# Shaping a nanobody against an Imm53 family protein

The starting design is a 112-residue nanobody set against strands of its target, an Imm53 family immunity protein from Actinoplanes. No binder here has been made or tested; structures and binding effects alike are predictions.

Target: MVLPDRVADDYFDYLANWYAAQCDDDWEHEFGIRLQTLDNPGWNLQIDLVGTELEGQVLGMTRRDLEGGGWIVVAADGALFEVSCDPMSLRLAIHEFKQLVESD

Starting nanobody: EVQLVESGGGLVQAGGSLRLSCVASGINIDDHWMAWYRQPPGNERDWVATIRRGNTEYADSVKGRFTVSRDNAKNTLYLQMNSLEPEDTATYYCWDFRNDIWGQGTLVTVSS

Predicted structure:
């Protein structure tokens, strides 16, 4: 019997691999990924899309209430992907980015 | 601490105009997605308009009549409301995407 995988998708590794794929000795000197905590509290994740395959991708701004009192907000304007979320939803925030990447 | 304070609401005749302001303190909103929402009496809060930098988006019910803008020097978001209708009667709230914070609202009443 094969033990269940802990998680089939490692969102931290996904983000790291995507970032590394953008690095070409030029892009990473001006653009990147920024992750910070919020006073609210929560997390804010910003990912630059300029110069990547995602440049020009637009997501209308959305806010969702989550089970257990969580929340997440997501938007992209073609130059920047941004998501903010409650302290326990960072995996979901990265998942939202993964969905944008894979829908392209 | 971060605060948003709306002002400029009031009573106005149908067909009239009002300009709402939302002053932010404790944060710089220069590059934030910001939005206006409204809550009609006895109803759910509805999205009205969104702005980031020069990019704007509007609910169909207000498109062409409302304009969202910002003055970064004053750290202030505006909503210009023209051709007001009784259905625009609501408490108007500004919202900061990044921090998920709301103002306490300003009441707009449009009489027929």
């Amino acid at each position: 019997m094969v033990l269940p995988d802990r998680v089939a998708d490692d969102y931290f590794d996904y983000l790291a691999n995507w970032y590394a794929a953008q690095c070409d000795d030029d892009w990473e000197h001006e653009f990147g990924i920024r992750l910070q905590t919020l006073d609210n509290p929560g997390w804010n994740l910003q990912i630059d899309l300029v110069g990547t395959e995602l440049e020009g991708q637009v997501l209308g701004m959305t806010r969702r209430d989550l089970e257990g009192g969580g929340w997440i907000v997501v938007a992209a304007d073609g130059a920047l992907f941004e998501v903010s979320c409650d302290p326990m939803s960072l995996r979901l925030a990265i998942h939202e980015f993964k969905q944008l990447v894979e829908s392209d | 601490e971060v605060q948003l304070v709306e002002s400029g609401g009031g009573l106005v005749q149908a067909g009239g105009s009002l300009r709402l302001s939302c002053v932010a303190s404790g944060i710089n909103i220069d590059d934030h997605w910001m939005a206006w929402y409204r809550q009609p009496p006895g109803n759910e809060r509805d999205w009205v308009a969104t702005i980031r930098r020069g990019n704007t988006e509007y609910a169909d019910s207000v498109k062409g009549r409302f304009t969202v803008s910002r003055d970064n020097a004053k750290n202030t978001l505006y909503l210009q409301m023209n051709s007001l209708e009784p259905e625009d009667t609501a408490t108007y709230y500004c919202w900061d995407f990044r921090n998920d914070i709301w103002g306490q609202g300003t009441l707009v009443t449009v009489s027929s």

Numbering runs sequentially along each chain, without an antibody scheme. The nanobody's CDR3 loop lies over target Met61 and Val73, with charged residues reaching target Arg63 and Glu82. CDR1 and CDR2 meet the target around Met61 and Asp77. Each step mutates the baseline, the best design so far.

## CDR3 and its neighbours

Step 1. In CDR3, Asp100 forms a salt bridge with target Arg63 and rests on Trp71. What is the net effect of Asp100Asn on binding?

Result: A predicted gain, and Asn100 joins the baseline. The neutral amide stays on Trp71 but gives up the salt bridge, while binder Trp102 now leans on Arg63. That packing may be worth more than the charge pair.

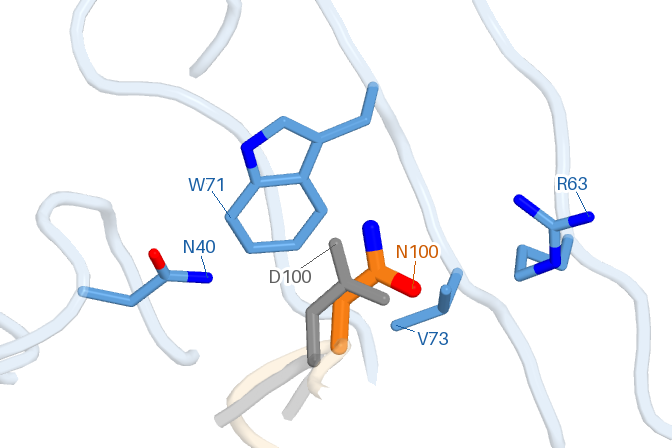
Asp100Asn near target Asn40, Arg63 and Trp71, with the old side chain gray, the new one orange and target residues blue. Each close-up shows one of several predicted models, with close polar atoms joined by dashes; the text goes by what most predictions agree on, which may be fewer bonds.

Step 2. Thr50 in CDR2 touches target Met61, and Asn100 touches Trp71. Arg98 in CDR3 lies against target Asn44, pairs with Glu82 and makes a backbone hydrogen bond to Ser84. Does the nanobody bind better with Thr50Gln + Arg98Thr + Asn100Ser?

Result: No, it is predicted to bind far worse. No reliable binding pose emerges. Losing the arginine's charge is a plausible cause, but the three mutations cannot be separated.

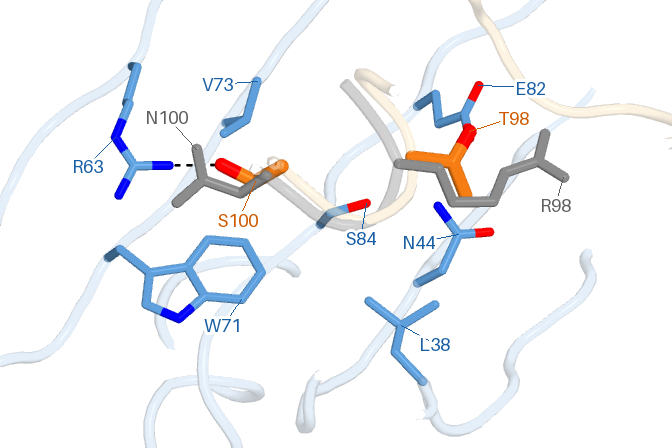
Arg98Thr and Asn100Ser, with target Asn44, Trp71, Glu82 and Ser84.

Step 3. Phe97 in CDR3 covers target Met61, Val73, Val74, Ala75 and Glu82. Should we expect Phe97Met to boost binding?

Result: No, expect little change, so Phe97 stays. Methionine covers the same patch apart from Met61, and binder Asn100 gains a hydrogen bond to target Arg63. A flexible, greasy chain seems able to stand in for the ring.

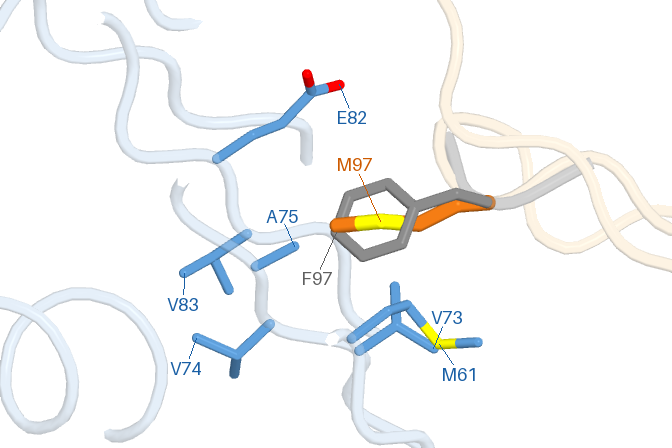
Phe97Met beside target Met61, Val73, Ala75 and Glu82.

Step 4. Trp95, at the base of CDR3, lies against target Met61, Arg63 and Val73. How does Trp95Ile alter the interaction?

Result: The predicted interaction is greatly diminished. Isoleucine makes no lasting contact, and a new hydrogen bond from binder Asn100 to target Arg63 does not compensate. It is hydrophobic but probably too short to replace the broad indole ring.

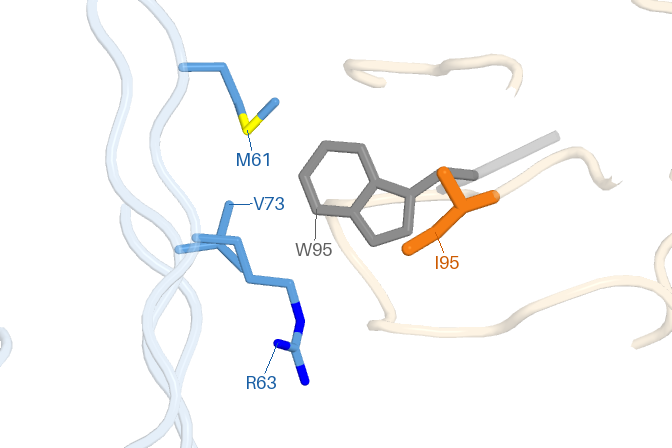
Trp95Ile with target Met61, Arg63 and Val73.

Step 5. Trp33 in CDR1 rests on target Ala75, Ala76 and Asp77. Arg98 meets target Asn44, Glu82 and Ser84, and Asn100 meets Trp71. What is the net effect of Trp33Thr + Arg98Gln + Asn100Thr?

Result: A large predicted loss, with no trustworthy pose. An aromatic ring and a salt bridge go together, and either could matter. As in step 2, positions 98 and 100 both change, so neither can be blamed alone.

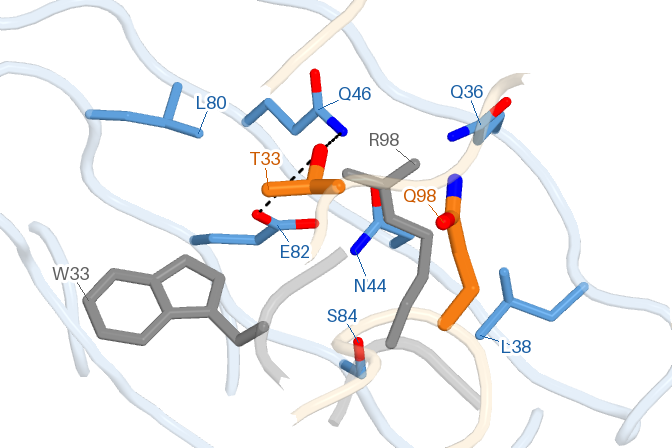
Arg98Gln and Trp33Thr, with target Asn44, Leu80, Glu82 and Ser84.

Step 6. Asn99 in CDR3 makes a backbone hydrogen bond to target Asn40. Does the nanobody bind better with Asn99Leu?

Result: No, predicted binding is about the same, and Asn99 remains. Leucine keeps the bond and adds packing on target Leu38, while binder Trp33 slips off Ala76. A bond made through the backbone probably leaves some freedom in the side chain.

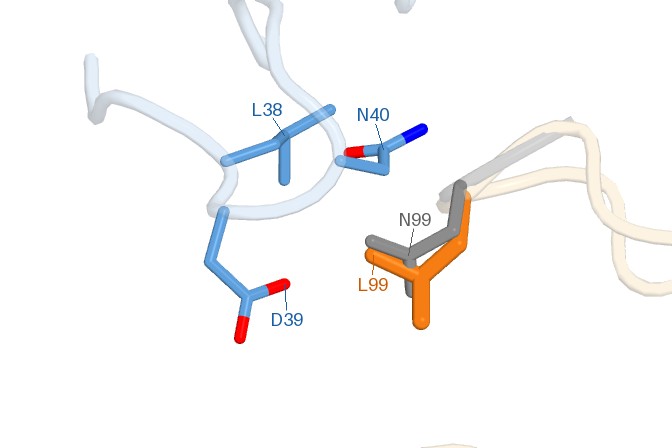
Asn99Leu next to target Leu38, Asp39 and Asn40.

Step 7. Phe97 still spans target Met61, Val73, Val74, Ala75 and Glu82. Should we expect a boost from Phe97Ile?

Result: No, expect a steep decline. Isoleucine reaches only Met61 and Val73, and binder Trp102 leaves target Arg63, although Asn100 bonds to it. Since methionine is tolerated, the trouble is probably isoleucine's shorter reach and branching near the backbone.

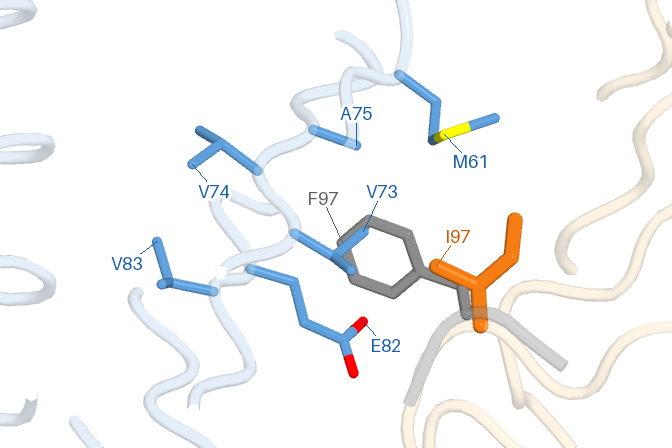
Phe97Ile against target Met61, Val73, Val74, Ala75 and Glu82.

## The surface from Met61 to Asp77 and Glu82

Step 8. Trp33 sits on target Ala75, Ala76 and Asp77, and Phe97 on the patch around Val73. Gly54 in CDR2 has no regular contact. How does Trp33Phe + Gly54Thr + Phe97Met alter the interaction?

Result: The modelled interaction is enhanced, and all three mutations enter the baseline. Phe33 keeps the tryptophan's partners and adds target Met61, Leu80 and Glu82. Met97 extends to target Val83 and makes a backbone hydrogen bond to Ser84, while Thr54 stays clear of the target.

Elsewhere, binder Asn55 engages target Asp77, and Arg98 meets Gln46 but loses its Ser84 bond. Binder Trp95 and Trp102 release target Arg63. The smaller ring may seat more snugly beside a flexible methionine, but Phe97Met alone was neutral and neither other mutation is isolated.

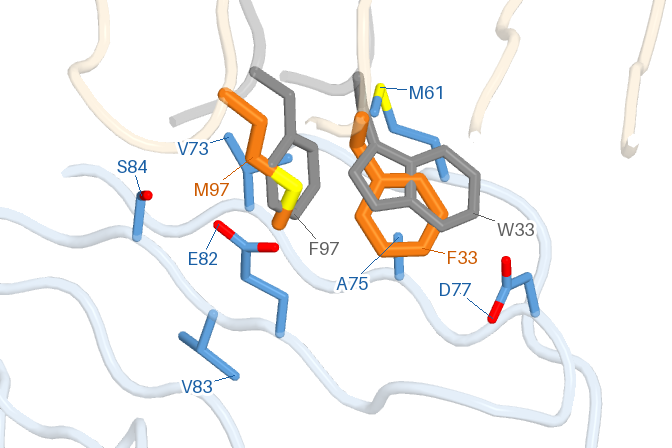
Phe97Met and Trp33Phe, with target Met61, Val73, Ala75, Asp77 and Glu82.

Step 9. Arg52 in CDR2 lies along target Asp77 and Leu80 and forms a salt bridge with Asp77. What is the net effect of Arg52Pro?

Result: A large loss in predicted binding. Proline only grazes Asp77, and binder Asn55 loses hold of it too, though binder Arg53 finds Leu80. Proline removes both charge and reach, and it may also distort the loop.

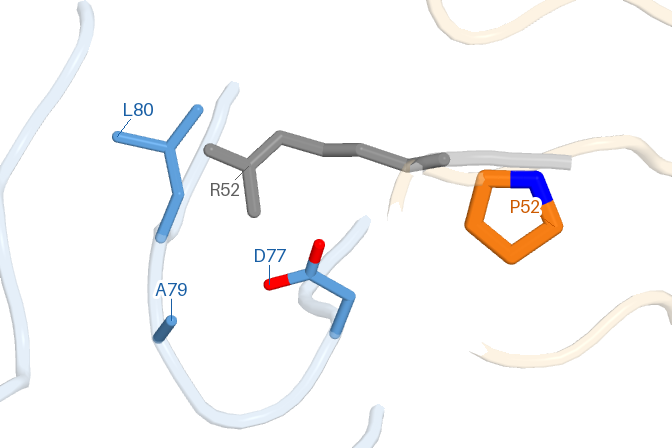
Arg52Pro near target Asp77, Ala79 and Leu80.

Step 10. Phe33 nestles among target Met61, Ala75, Ala76, Asp77, Leu80 and Glu82. Does the nanobody bind better with Phe33Tyr?

Result: No, far worse in the prediction. Tyrosine retains only Ala75, and binder Asn55 comes away from target Asp77. The added hydroxyl may not fit where the phenyl ring sits. Bulkier tryptophan is accommodated in earlier designs, but with different contacts, so size alone is an unlikely explanation.

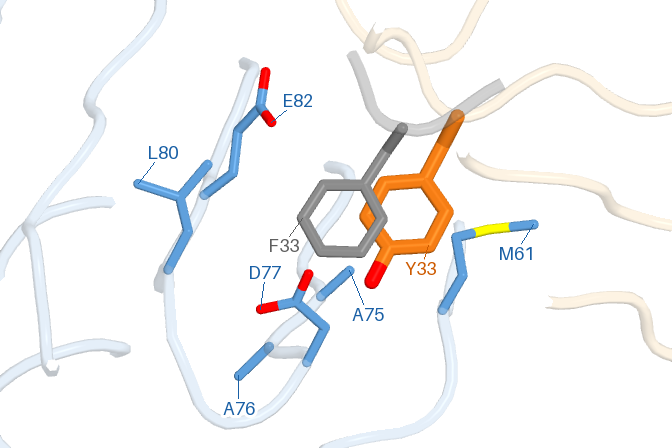
Phe33Tyr among target Met61, Ala75, Asp77, Leu80 and Glu82.

Step 11. Asp30 in CDR1 makes no steady contact, Glu57 in CDR2 hydrogen-bonds to the backbone of target Met61, and Met97 lies across the patch around Val73. Should we expect Asp30Ser + Glu57Asp + Met97Phe to boost binding?

Result: No, expect a sharp decline. Ser30 remains off the target, and the shorter Asp57 loses the Met61 bond. Phe97 lacks methionine's contacts with target Val83 and Ser84, and binder Phe33 loses Ala76, Asp77 and Glu82. The lost bond or crowding between the two rings could be responsible; this step cannot say which.

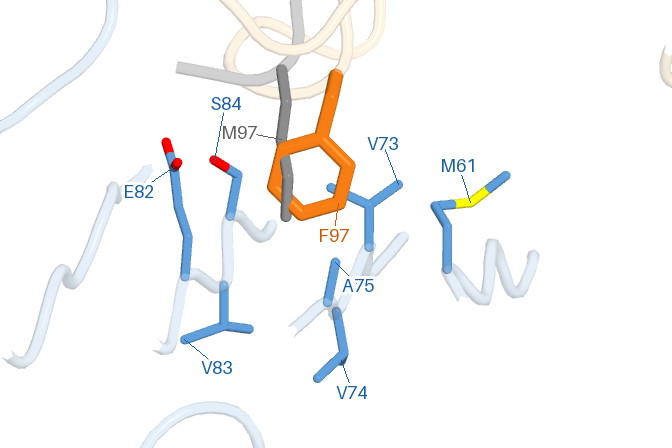
Met97Phe with target Met61, Val73, Glu82, Val83 and Ser84.

Step 12. Met97 contacts target Met61, Val73, Val74, Ala75, Glu82 and Val83, and bonds through the backbone to Ser84. How does Met97Lys alter the interaction?

Result: The predicted interaction is severely weakened, and no convincing pose is found. Lysine is similarly long and flexible, but burying its charge on a mostly nonpolar patch is probably costly, even with Glu82 nearby.

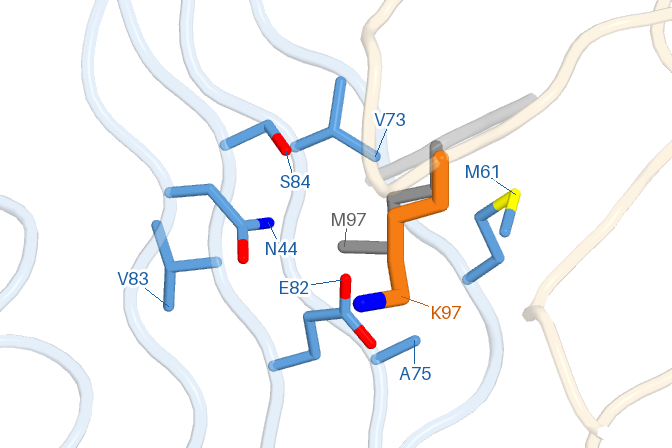
Met97Lys laid onto the baseline's pose, near target Met61, Val73 and Glu82.

## The CDR2 edge and the centre of the interface

Step 13. Asn55 in CDR2 touches target Asp77 and hydrogen-bonds to it. What is the net effect of Asn55Tyr?

Result: A net gain is predicted, and Tyr55 joins the baseline. The hydrogen bond goes, but the ring lies against both Asp77 and target Val58, while binder Met97 loses touch with Met61. Covering a hydrophobic loop residue probably outweighs a polar bond at the rim.

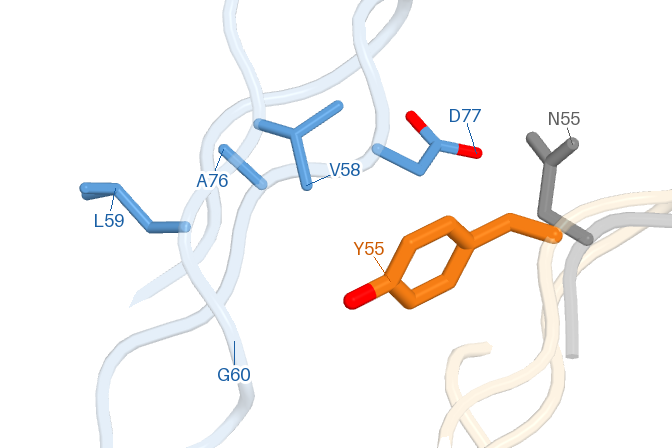
Asn55Tyr beside target Val58, Leu59 and Asp77.

Step 14. Phe33 remains surrounded by target Met61, Ala75, Ala76, Asp77, Leu80 and Glu82. Does the nanobody bind better with Phe33Ile?

Result: No, it is computed to bind far worse. Isoleucine merely brushes Ala75 and Glu82, and binder Ala35 and Thr50 lose target Met61. A short, branched chain apparently cannot fill the space of a flat ring, so neighbouring contacts loosen too.

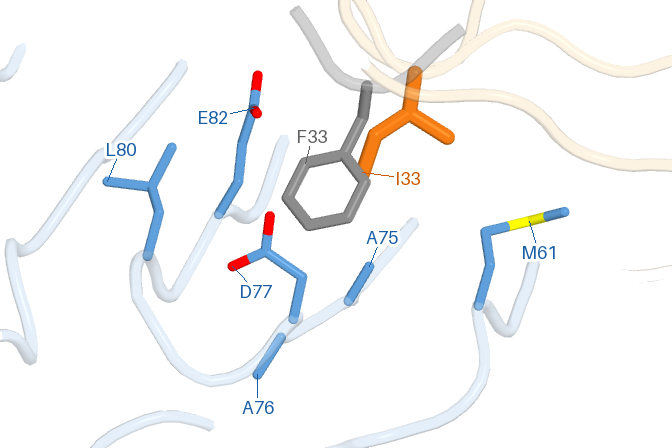
Phe33Ile with target Met61, Ala75, Leu80 and Glu82.

Step 15. With Tyr55 in place, Met97 touches target Val73, Val74, Ala75, Glu82 and Val83 and keeps its Ser84 bond. Should we expect a boost from Met97Lys on this baseline?

Result: No, expect a large drop. Again there is no dependable pose, which suggests that the better CDR2 edge cannot offset a charge in the middle of the interface.

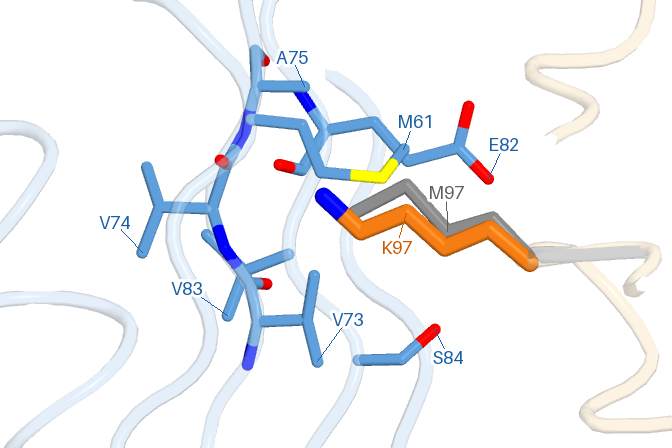
Met97Lys laid onto the baseline's pose, with target Val73, Ala75, Glu82 and Val83.

Step 16. Ala35, at the end of CDR1, touches target Met61. How does Ala35Ile alter the interaction?

Result: The predicted interaction is essentially unaltered, so Ala35 stays. Isoleucine still meets Met61, and binder Tyr37 and Trp47 join it there, but Phe33 and Thr50 lose that contact. The extra bulk seems to trade one set of contacts for another.

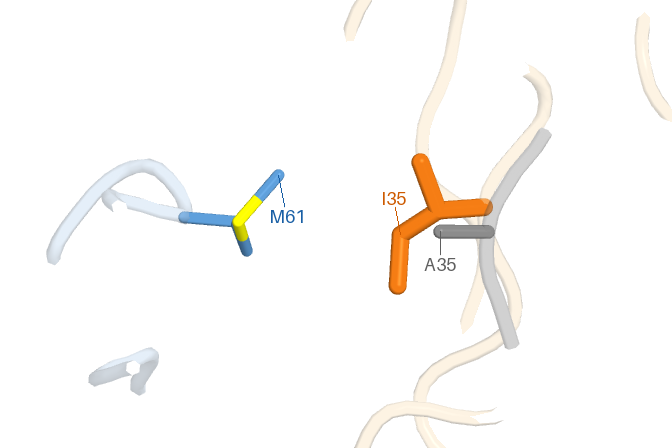
Ala35Ile against target Met61.

## What this target wants

The best design is the baseline from step 13, carrying Trp33Phe + Gly54Thr + Asn55Tyr + Phe97Met + Asp100Asn. It is predicted to bind far better than the start, with a confidently modelled interface.

Final nanobody: EVQLVESGGGLVQAGGSLRLSCVASGINIDDHFMAWYRQPPGNERDWVATIRRTYTEYADSVKGRFTVSRDNAKNTLYLQMNSLEPEDTATYYCWDMRNNIWGQGTLVTVSS

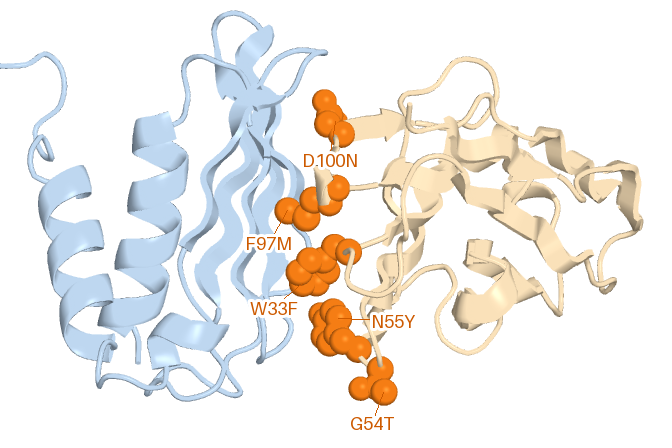
The whole final complex, with the target pale blue, the binder pale orange and side chains that differ from the start as orange spheres.

The predictions favor a hydrophobic centre over target Met61, Val73 and Ala75, built from binder Phe33, Trp95 and Met97. Position 95 suits a broad ring, and 33 a phenyl ring without a hydroxyl. Position 97 needs nonpolar reach: methionine and phenylalanine do equally well alongside Trp33, and methionine is the choice in the best design.

Around that centre, they favor binder Arg52 paired with target Asp77, an aromatic Tyr55 over target Val58, and neutral asparagine over aspartate at 100. Binder Arg98, paired with target Glu82, and Glu57, bonded to the Met61 backbone, look worth keeping, although neither is mutated alone. Positions 35 and 99 tolerate the hydrophobic replacements tried, without predicted benefit.

The predictions argue against isoleucine at binder positions 33, 95 or 97, tyrosine at 33, lysine at 97 and proline at 52. In the centre, a side chain needs the right shape and reach as well as hydrophobicity.